Q: The target is the Clostridium [ribosomal protein bS18]-alanine N-acetyltransferase.

Target sequence: MNVHVSIMDENDIDDVLEISNLSFSSPWSRLSYEQELNNTLAKYFVAKIDNKVVGFIGTWIIVDESHITNVAVHPNYRKLGIGSKLIESMLSYCNEKNCTAYTLEVRESNKAAISVYEKHGFIIDGIRKEYYQDNKENALLMWLRIN

Starting nanobody sequence: QVQLVESGGGLVQAGGSLRLSCAASGRFISLYTMGWYRQAPGKQRELVAAIDKFGSPDYGDFVKGRFTISRGNAKNTVYLQMNSLSVEDTAVYYCAATNGFGPDVNPASEGLWDYWGQGTQVTVSS

A: All structures and outcomes here are computed predictions, with nothing measured in a lab.

Q: Numbering sequentially along each chain, what does G102E in the nanobody's CDR3 do?

A: The modelled interaction gets much weaker. G102 only grazes the target's W28 and T69, and the glutamate design cannot be placed reliably. There may be no room for a long, charged side chain, or the loop may need glycine's flexibility. The start remains the working design.

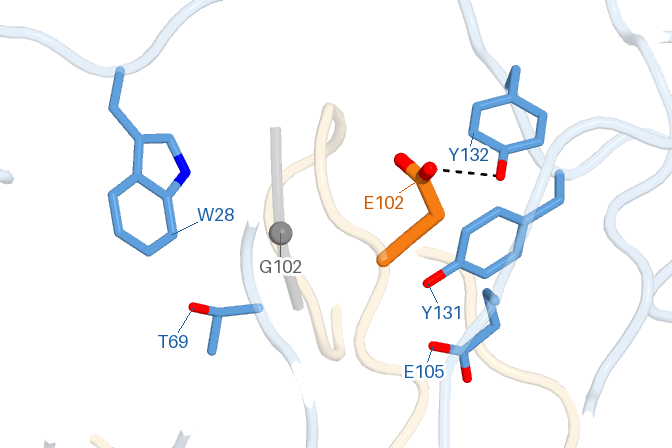
G102E near target W28, T69 and E105, with the old side chain gray, the new one orange and target residues blue. In every panel, a dashed line is a polar contact in that particular model; a bond that most other predictions lack is treated as absent in the text.

Q: What about D104L, in the same loop?

A: Predicted affinity falls sharply. D104 forms a salt bridge with the target's R107 and hydrogen bonds with its S25 side chain and S25 and S26 backbone. Leucine's side chain can do none of this, which probably explains why no dependable binding geometry emerges.

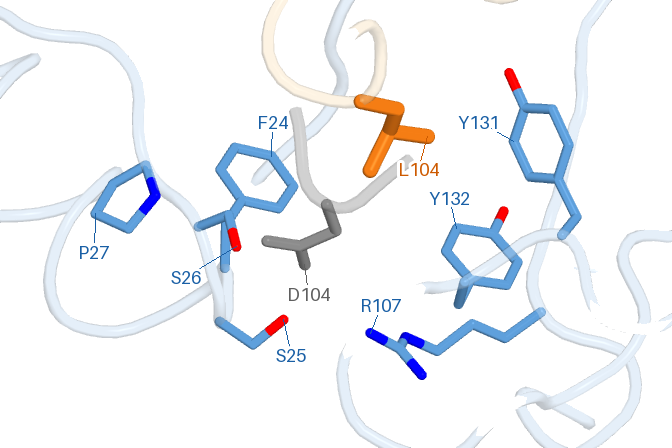
D104L beside target S25, S26 and R107.

Q: And S109R, further along CDR3?

A: It is disfavored by the calculation. Serine hydrogen bonds to the backbone of target K129. With arginine the binder's placement is uncertain, so a poor fit for the larger side chain is only an inference.

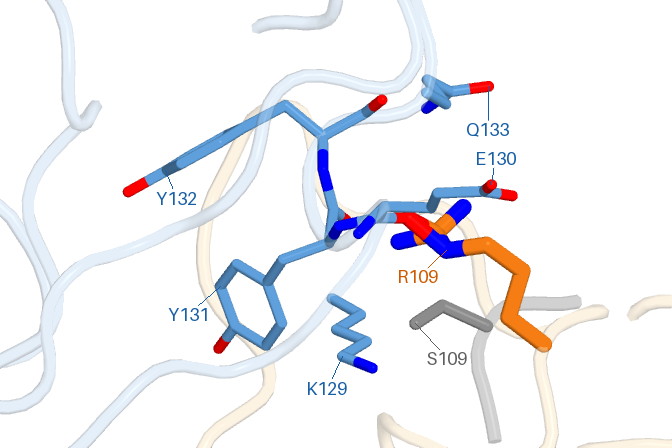
S109R near target K129, E130 and Y131.

Q: How does K53H in CDR2 fare?

A: The modelled interface improves, and this becomes the working design. Lysine's salt bridge to target E36 gives way to a histidine hydrogen bond, while packing against target W60 persists. The binder's L31 now reaches W60 too. A compact polar ring may suit this spot between an acid and an aromatic residue.

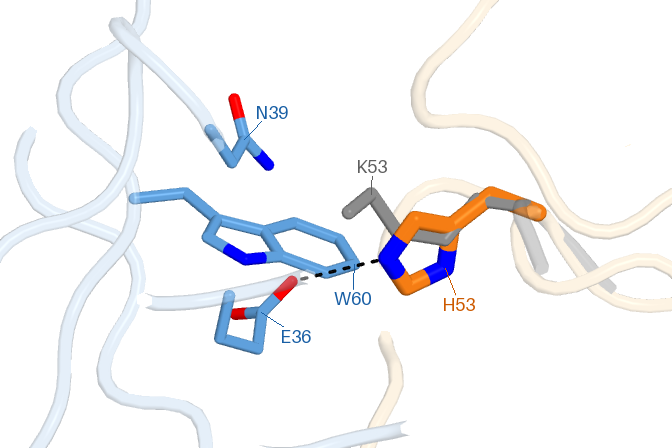
K53H with target E36, N39 and W60.

Q: What happens with G100S in CDR3?

A: Predicted affinity rises, so S100 joins H53 in the working design. Just before this change, glycine makes only light contact with the target's E105 and Y131. Serine hydrogen bonds to both, apparently satisfying nearby polar groups with little added bulk.

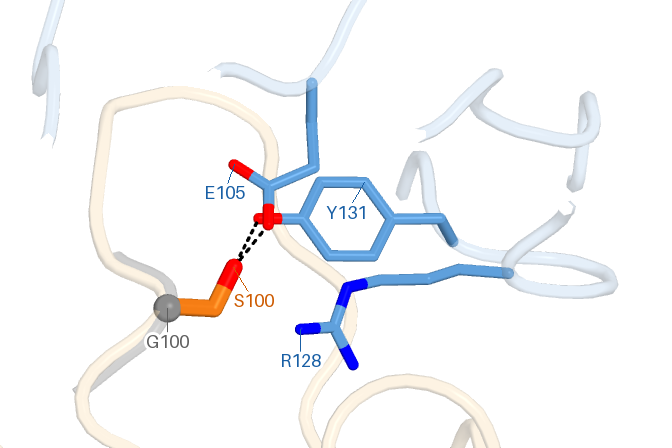
G100S among target E105, R128 and Y131.

Q: What does M34L in CDR1 do?

A: The modelled interaction is about the same, and M34 stays. Neither methionine nor leucine makes lasting contact with the target, consistent with a conservative swap outside the interface.

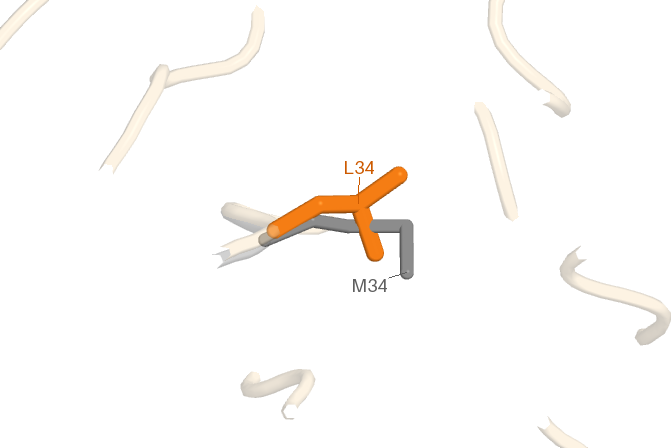
M34L, with no target residue close enough to be drawn.

Q: And G111Y in CDR3?

A: Predicted affinity hardly moves, so G111 is retained. Glycine's backbone hydrogen bond to target R128 is replaced by tyrosine packing against target K129. Meanwhile, binder S100 gains a hydrogen bond to R128, and binder N106 meets target Y132. The gains and the loss may cancel.

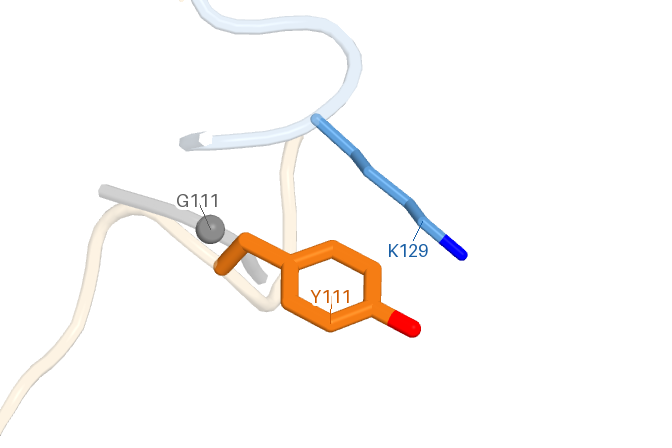
G111Y beside target K129.

Q: How does S109I compare with the working design?

A: The modelled interface deteriorates greatly. Isoleucine rests against target E130 and Y131 but lacks the hydroxyl that bonds to the K129 backbone. The binder also loses the hydrogen bond from N106 to target E130, and the links from G111 and D114 to target R128. Serine seems to hold this stretch of CDR3 in position.

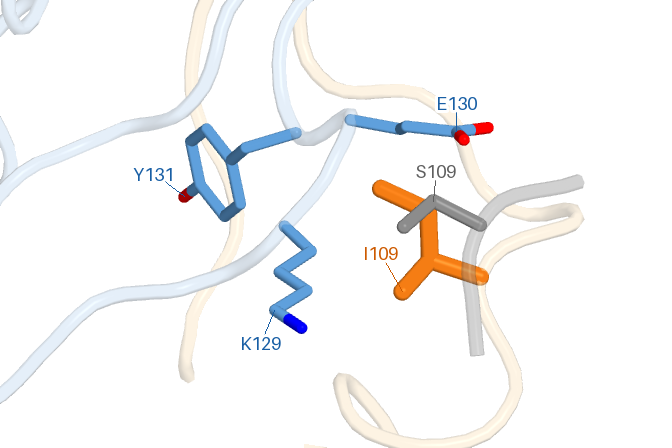
S109I with target K129, E130 and Y131.

Q: What about N106D, also in CDR3?

A: The calculation has no real preference, and N106 stays. Aspartate gives up the hydrogen bond to the target's E130 backbone, keeps the backbone pairing with Y131 and adds a salt bridge to K136. Binder S100 and D104 gain hydrogen bonds, while S109 loses its packing against E130. New contacts need not add up to a net gain.

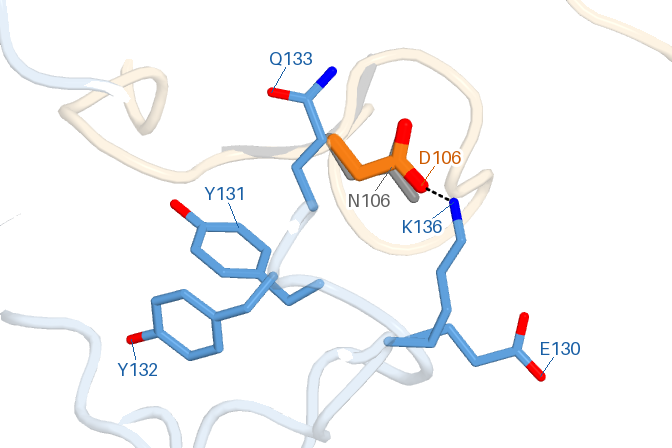
N106D near target E130, Y131, Q133 and K136.

Q: What does D104W do?

A: It is computed to be highly unfavorable. Tryptophan still lies against target F24 and Y132 and keeps the backbone bond to Q133, but the R107 salt bridge and the hydrogen bonds to S25 and S26 disappear. As with leucine, hydrophobic bulk seems a poor substitute for the carboxylate.

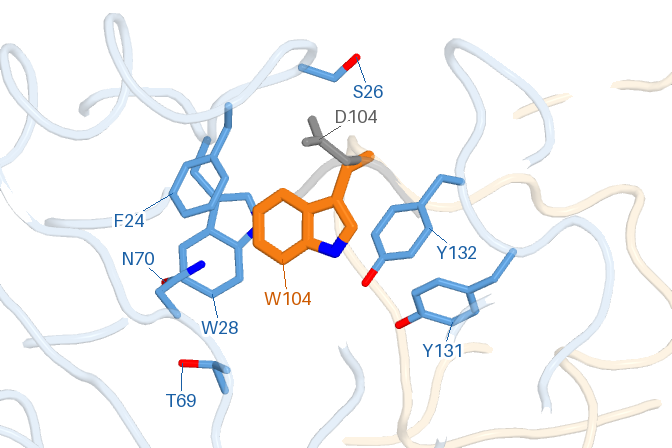
D104W among target F24, S26, W28 and Y132.

Q: And F101A in CDR3?

A: The modelled interaction gets stronger, and A101 enters the working design. Phenylalanine touches target W28 and W60, whereas alanine keeps only W60, and binder S100 now packs against target Y131. Removing the ring may let the loop settle more comfortably, though the contacts alone do not establish that.

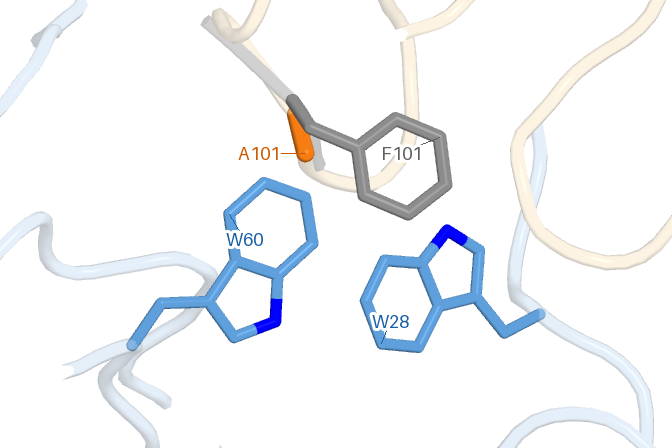
F101A beside target W28 and W60.

Q: How does nearby P103Q fare?

A: Predicted affinity is essentially unchanged, so P103 remains. Both residues sit against target F24 and W28, and glutamine exchanges contact with N70 for a hydrogen bond to Y33. Binder A101 gains packing while S100 and D104 lose some, which suggests an even trade.

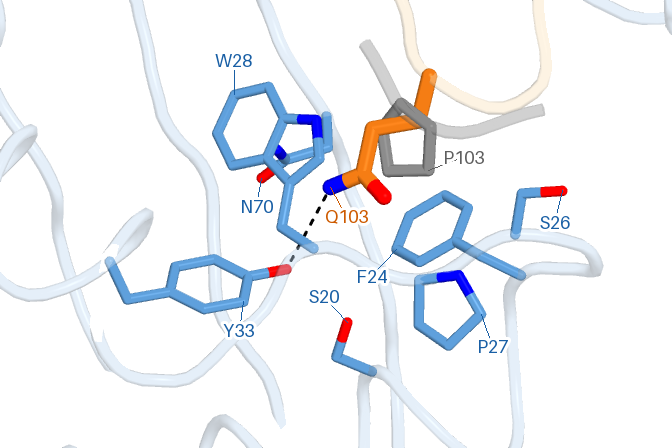
P103Q with target F24, W28, Y33 and N70.

Q: What does S109I do now that A101 is present?

A: It is again strongly disfavored by the calculation. Serine here hydrogen bonds to the backbone of both target K129 and E130, and isoleucine retains only packing against E130. The neighboring contacts survive this time, which points to the missing hydroxyl itself as a likely cause.

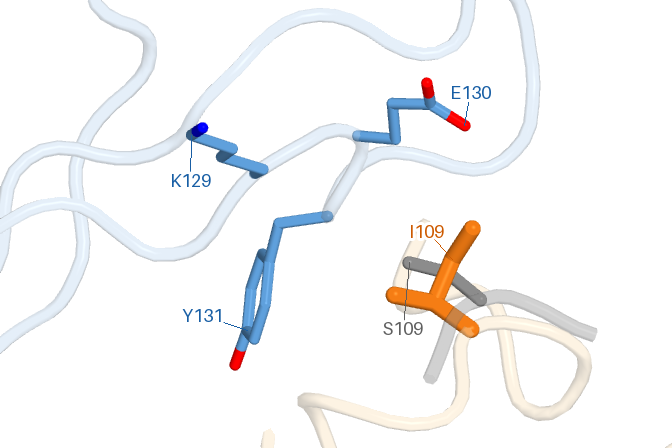
S109I near target K129, E130 and Y131.

Q: What about L112F in CDR3?

A: The change is computed to be favorable and joins the working design. Like leucine, phenylalanine packs against target Y131, and its backbone adds a hydrogen bond to target R128, although binder S100 loses its packing against Y131. Pairing the aromatic rings may position the main chain for that new bond.

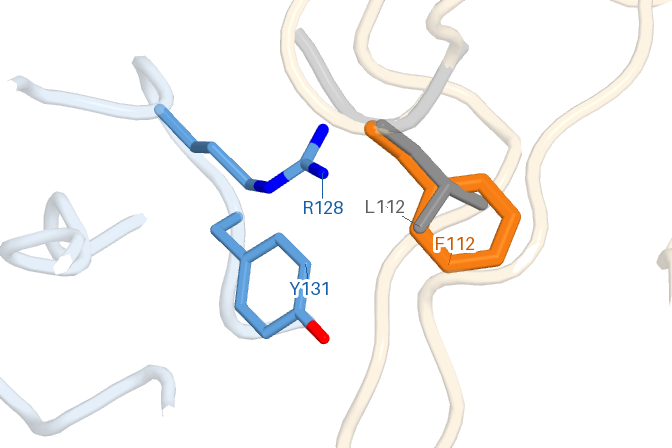
L112F beside target R128 and Y131.

Q: And R27I in CDR1?

A: Predicted affinity falls steeply. Arginine only brushes target V63, and isoleucine has no persistent contact. However, the neighboring binder residue F28 loses its packing against target L41, I62 and V63, and a new hydrogen bond from binder N99 to target H67 does not compensate. R27 may matter indirectly, by keeping F28 over that hydrophobic patch.

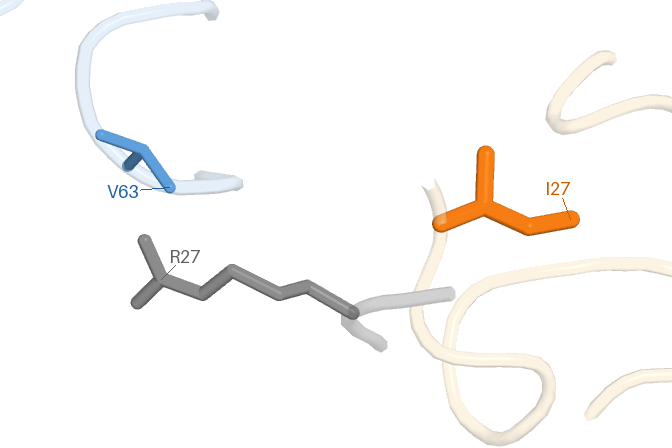
R27I near target V63.

Q: What happens with N106W?

A: The modelled interaction gets weaker. Tryptophan keeps the backbone pairing with target Y131 and lies against E130, Q133 and K136, but loses the hydrogen bond to E130 and the contact with Y132. Aspartate loses that bond without penalty, so the cost here may come from bulk or from having no compensating salt bridge.

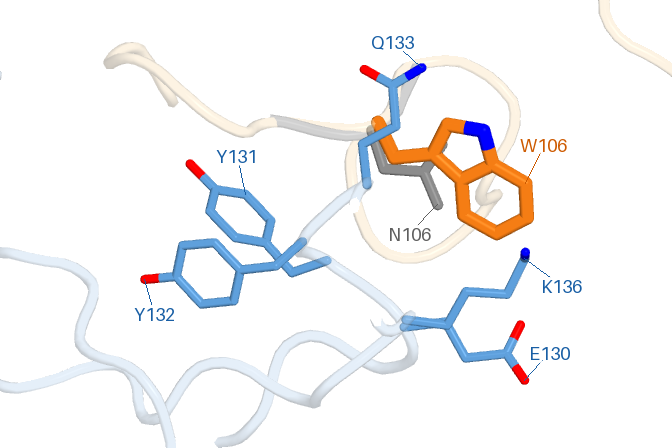
N106W with target E130, Y131, Q133 and K136.

Q: How does F112I fare?

A: The modelled interface deteriorates markedly. Isoleucine still touches target Y131, but the backbone bond to target R128 goes, as does binder S100's hydrogen bond to Y131. Leucine also lacks the R128 bond, so isoleucine's branching near the backbone may be an additional disturbance to the loop.

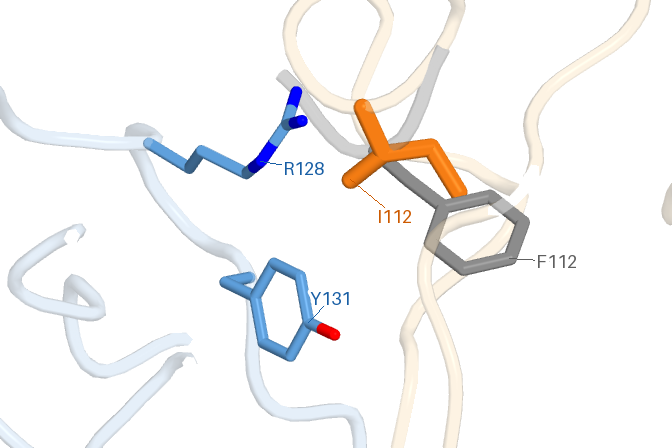
F112I beside target R128 and Y131.

Q: And T98H, near the base of CDR3?

A: It is computed to be unfavorable, so T98 stays. Threonine only skims target R128. Histidine hydrogen bonds to target Y131, but binder S100 loses its bonds to target E105 and Y131 and instead touches H67, while binder A101 leaves target W60. The larger residue appears to displace a better arrangement.

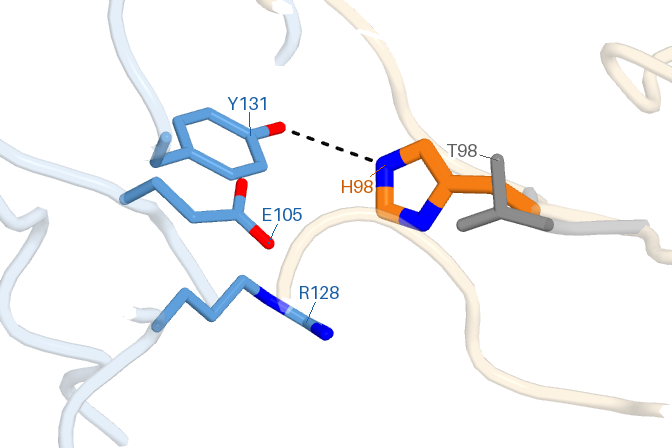
T98H among target E105, R128 and Y131.

Q: Which design comes out best overall?

A: The one carrying K53H, G100S, F101A and L112F. Its modelled interaction is much stronger than that of the start, and its interface is predicted with confidence.

Final sequence: QVQLVESGGGLVQAGGSLRLSCAASGRFISLYTMGWYRQAPGKQRELVAAIDHFGSPDYGDFVKGRFTISRGNAKNTVYLQMNSLSVEDTAVYYCAATNSAGPDVNPASEGFWDYWGQGTQVTVSS

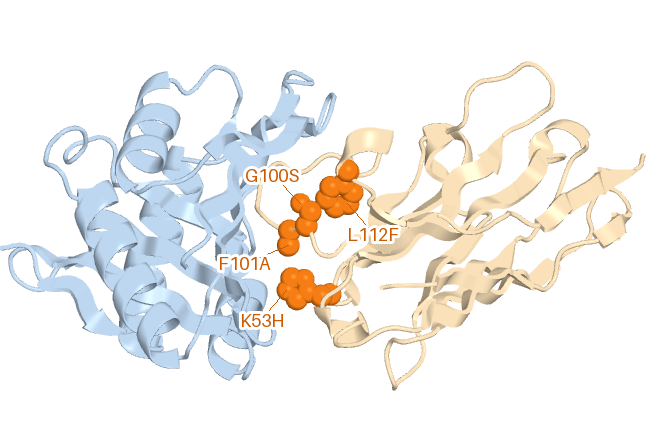
The final complex, with the target pale blue, the binder pale orange and the side chains that differ from the start as orange spheres.

Q: What does this target want from a binder?

A: The predictions favor a CDR3 with small polar side chains in precise places: D104 against target R107, S25 and S26, S109 against the target's K129 and E130 backbone, and S100 between target E105 and Y131. They also favor glycine at binder position 102, alanine over phenylalanine at 101, and an aromatic F112 against target Y131. The binder's D114 and the backbone of G111 and F112 hold target R128.

Outside CDR3, the favored design sets hydrophobic F28 and L31 on the target's patch around L41 and I62, apparently with support from binder R27. It places H53 between target E36 and W60, and F54 against target W28 and the adjoining helix.

The calculation tolerates M34L, P103Q, N106D and G111Y without rewarding them. It argues against hydrophobic replacements for the binder's R27, D104 or S109, and against glutamate at 102, arginine at 109, histidine at 98, tryptophan at 106 and isoleucine at 112. Added bulk is generally disfavored where it breaks existing hydrogen bonds without making up for them.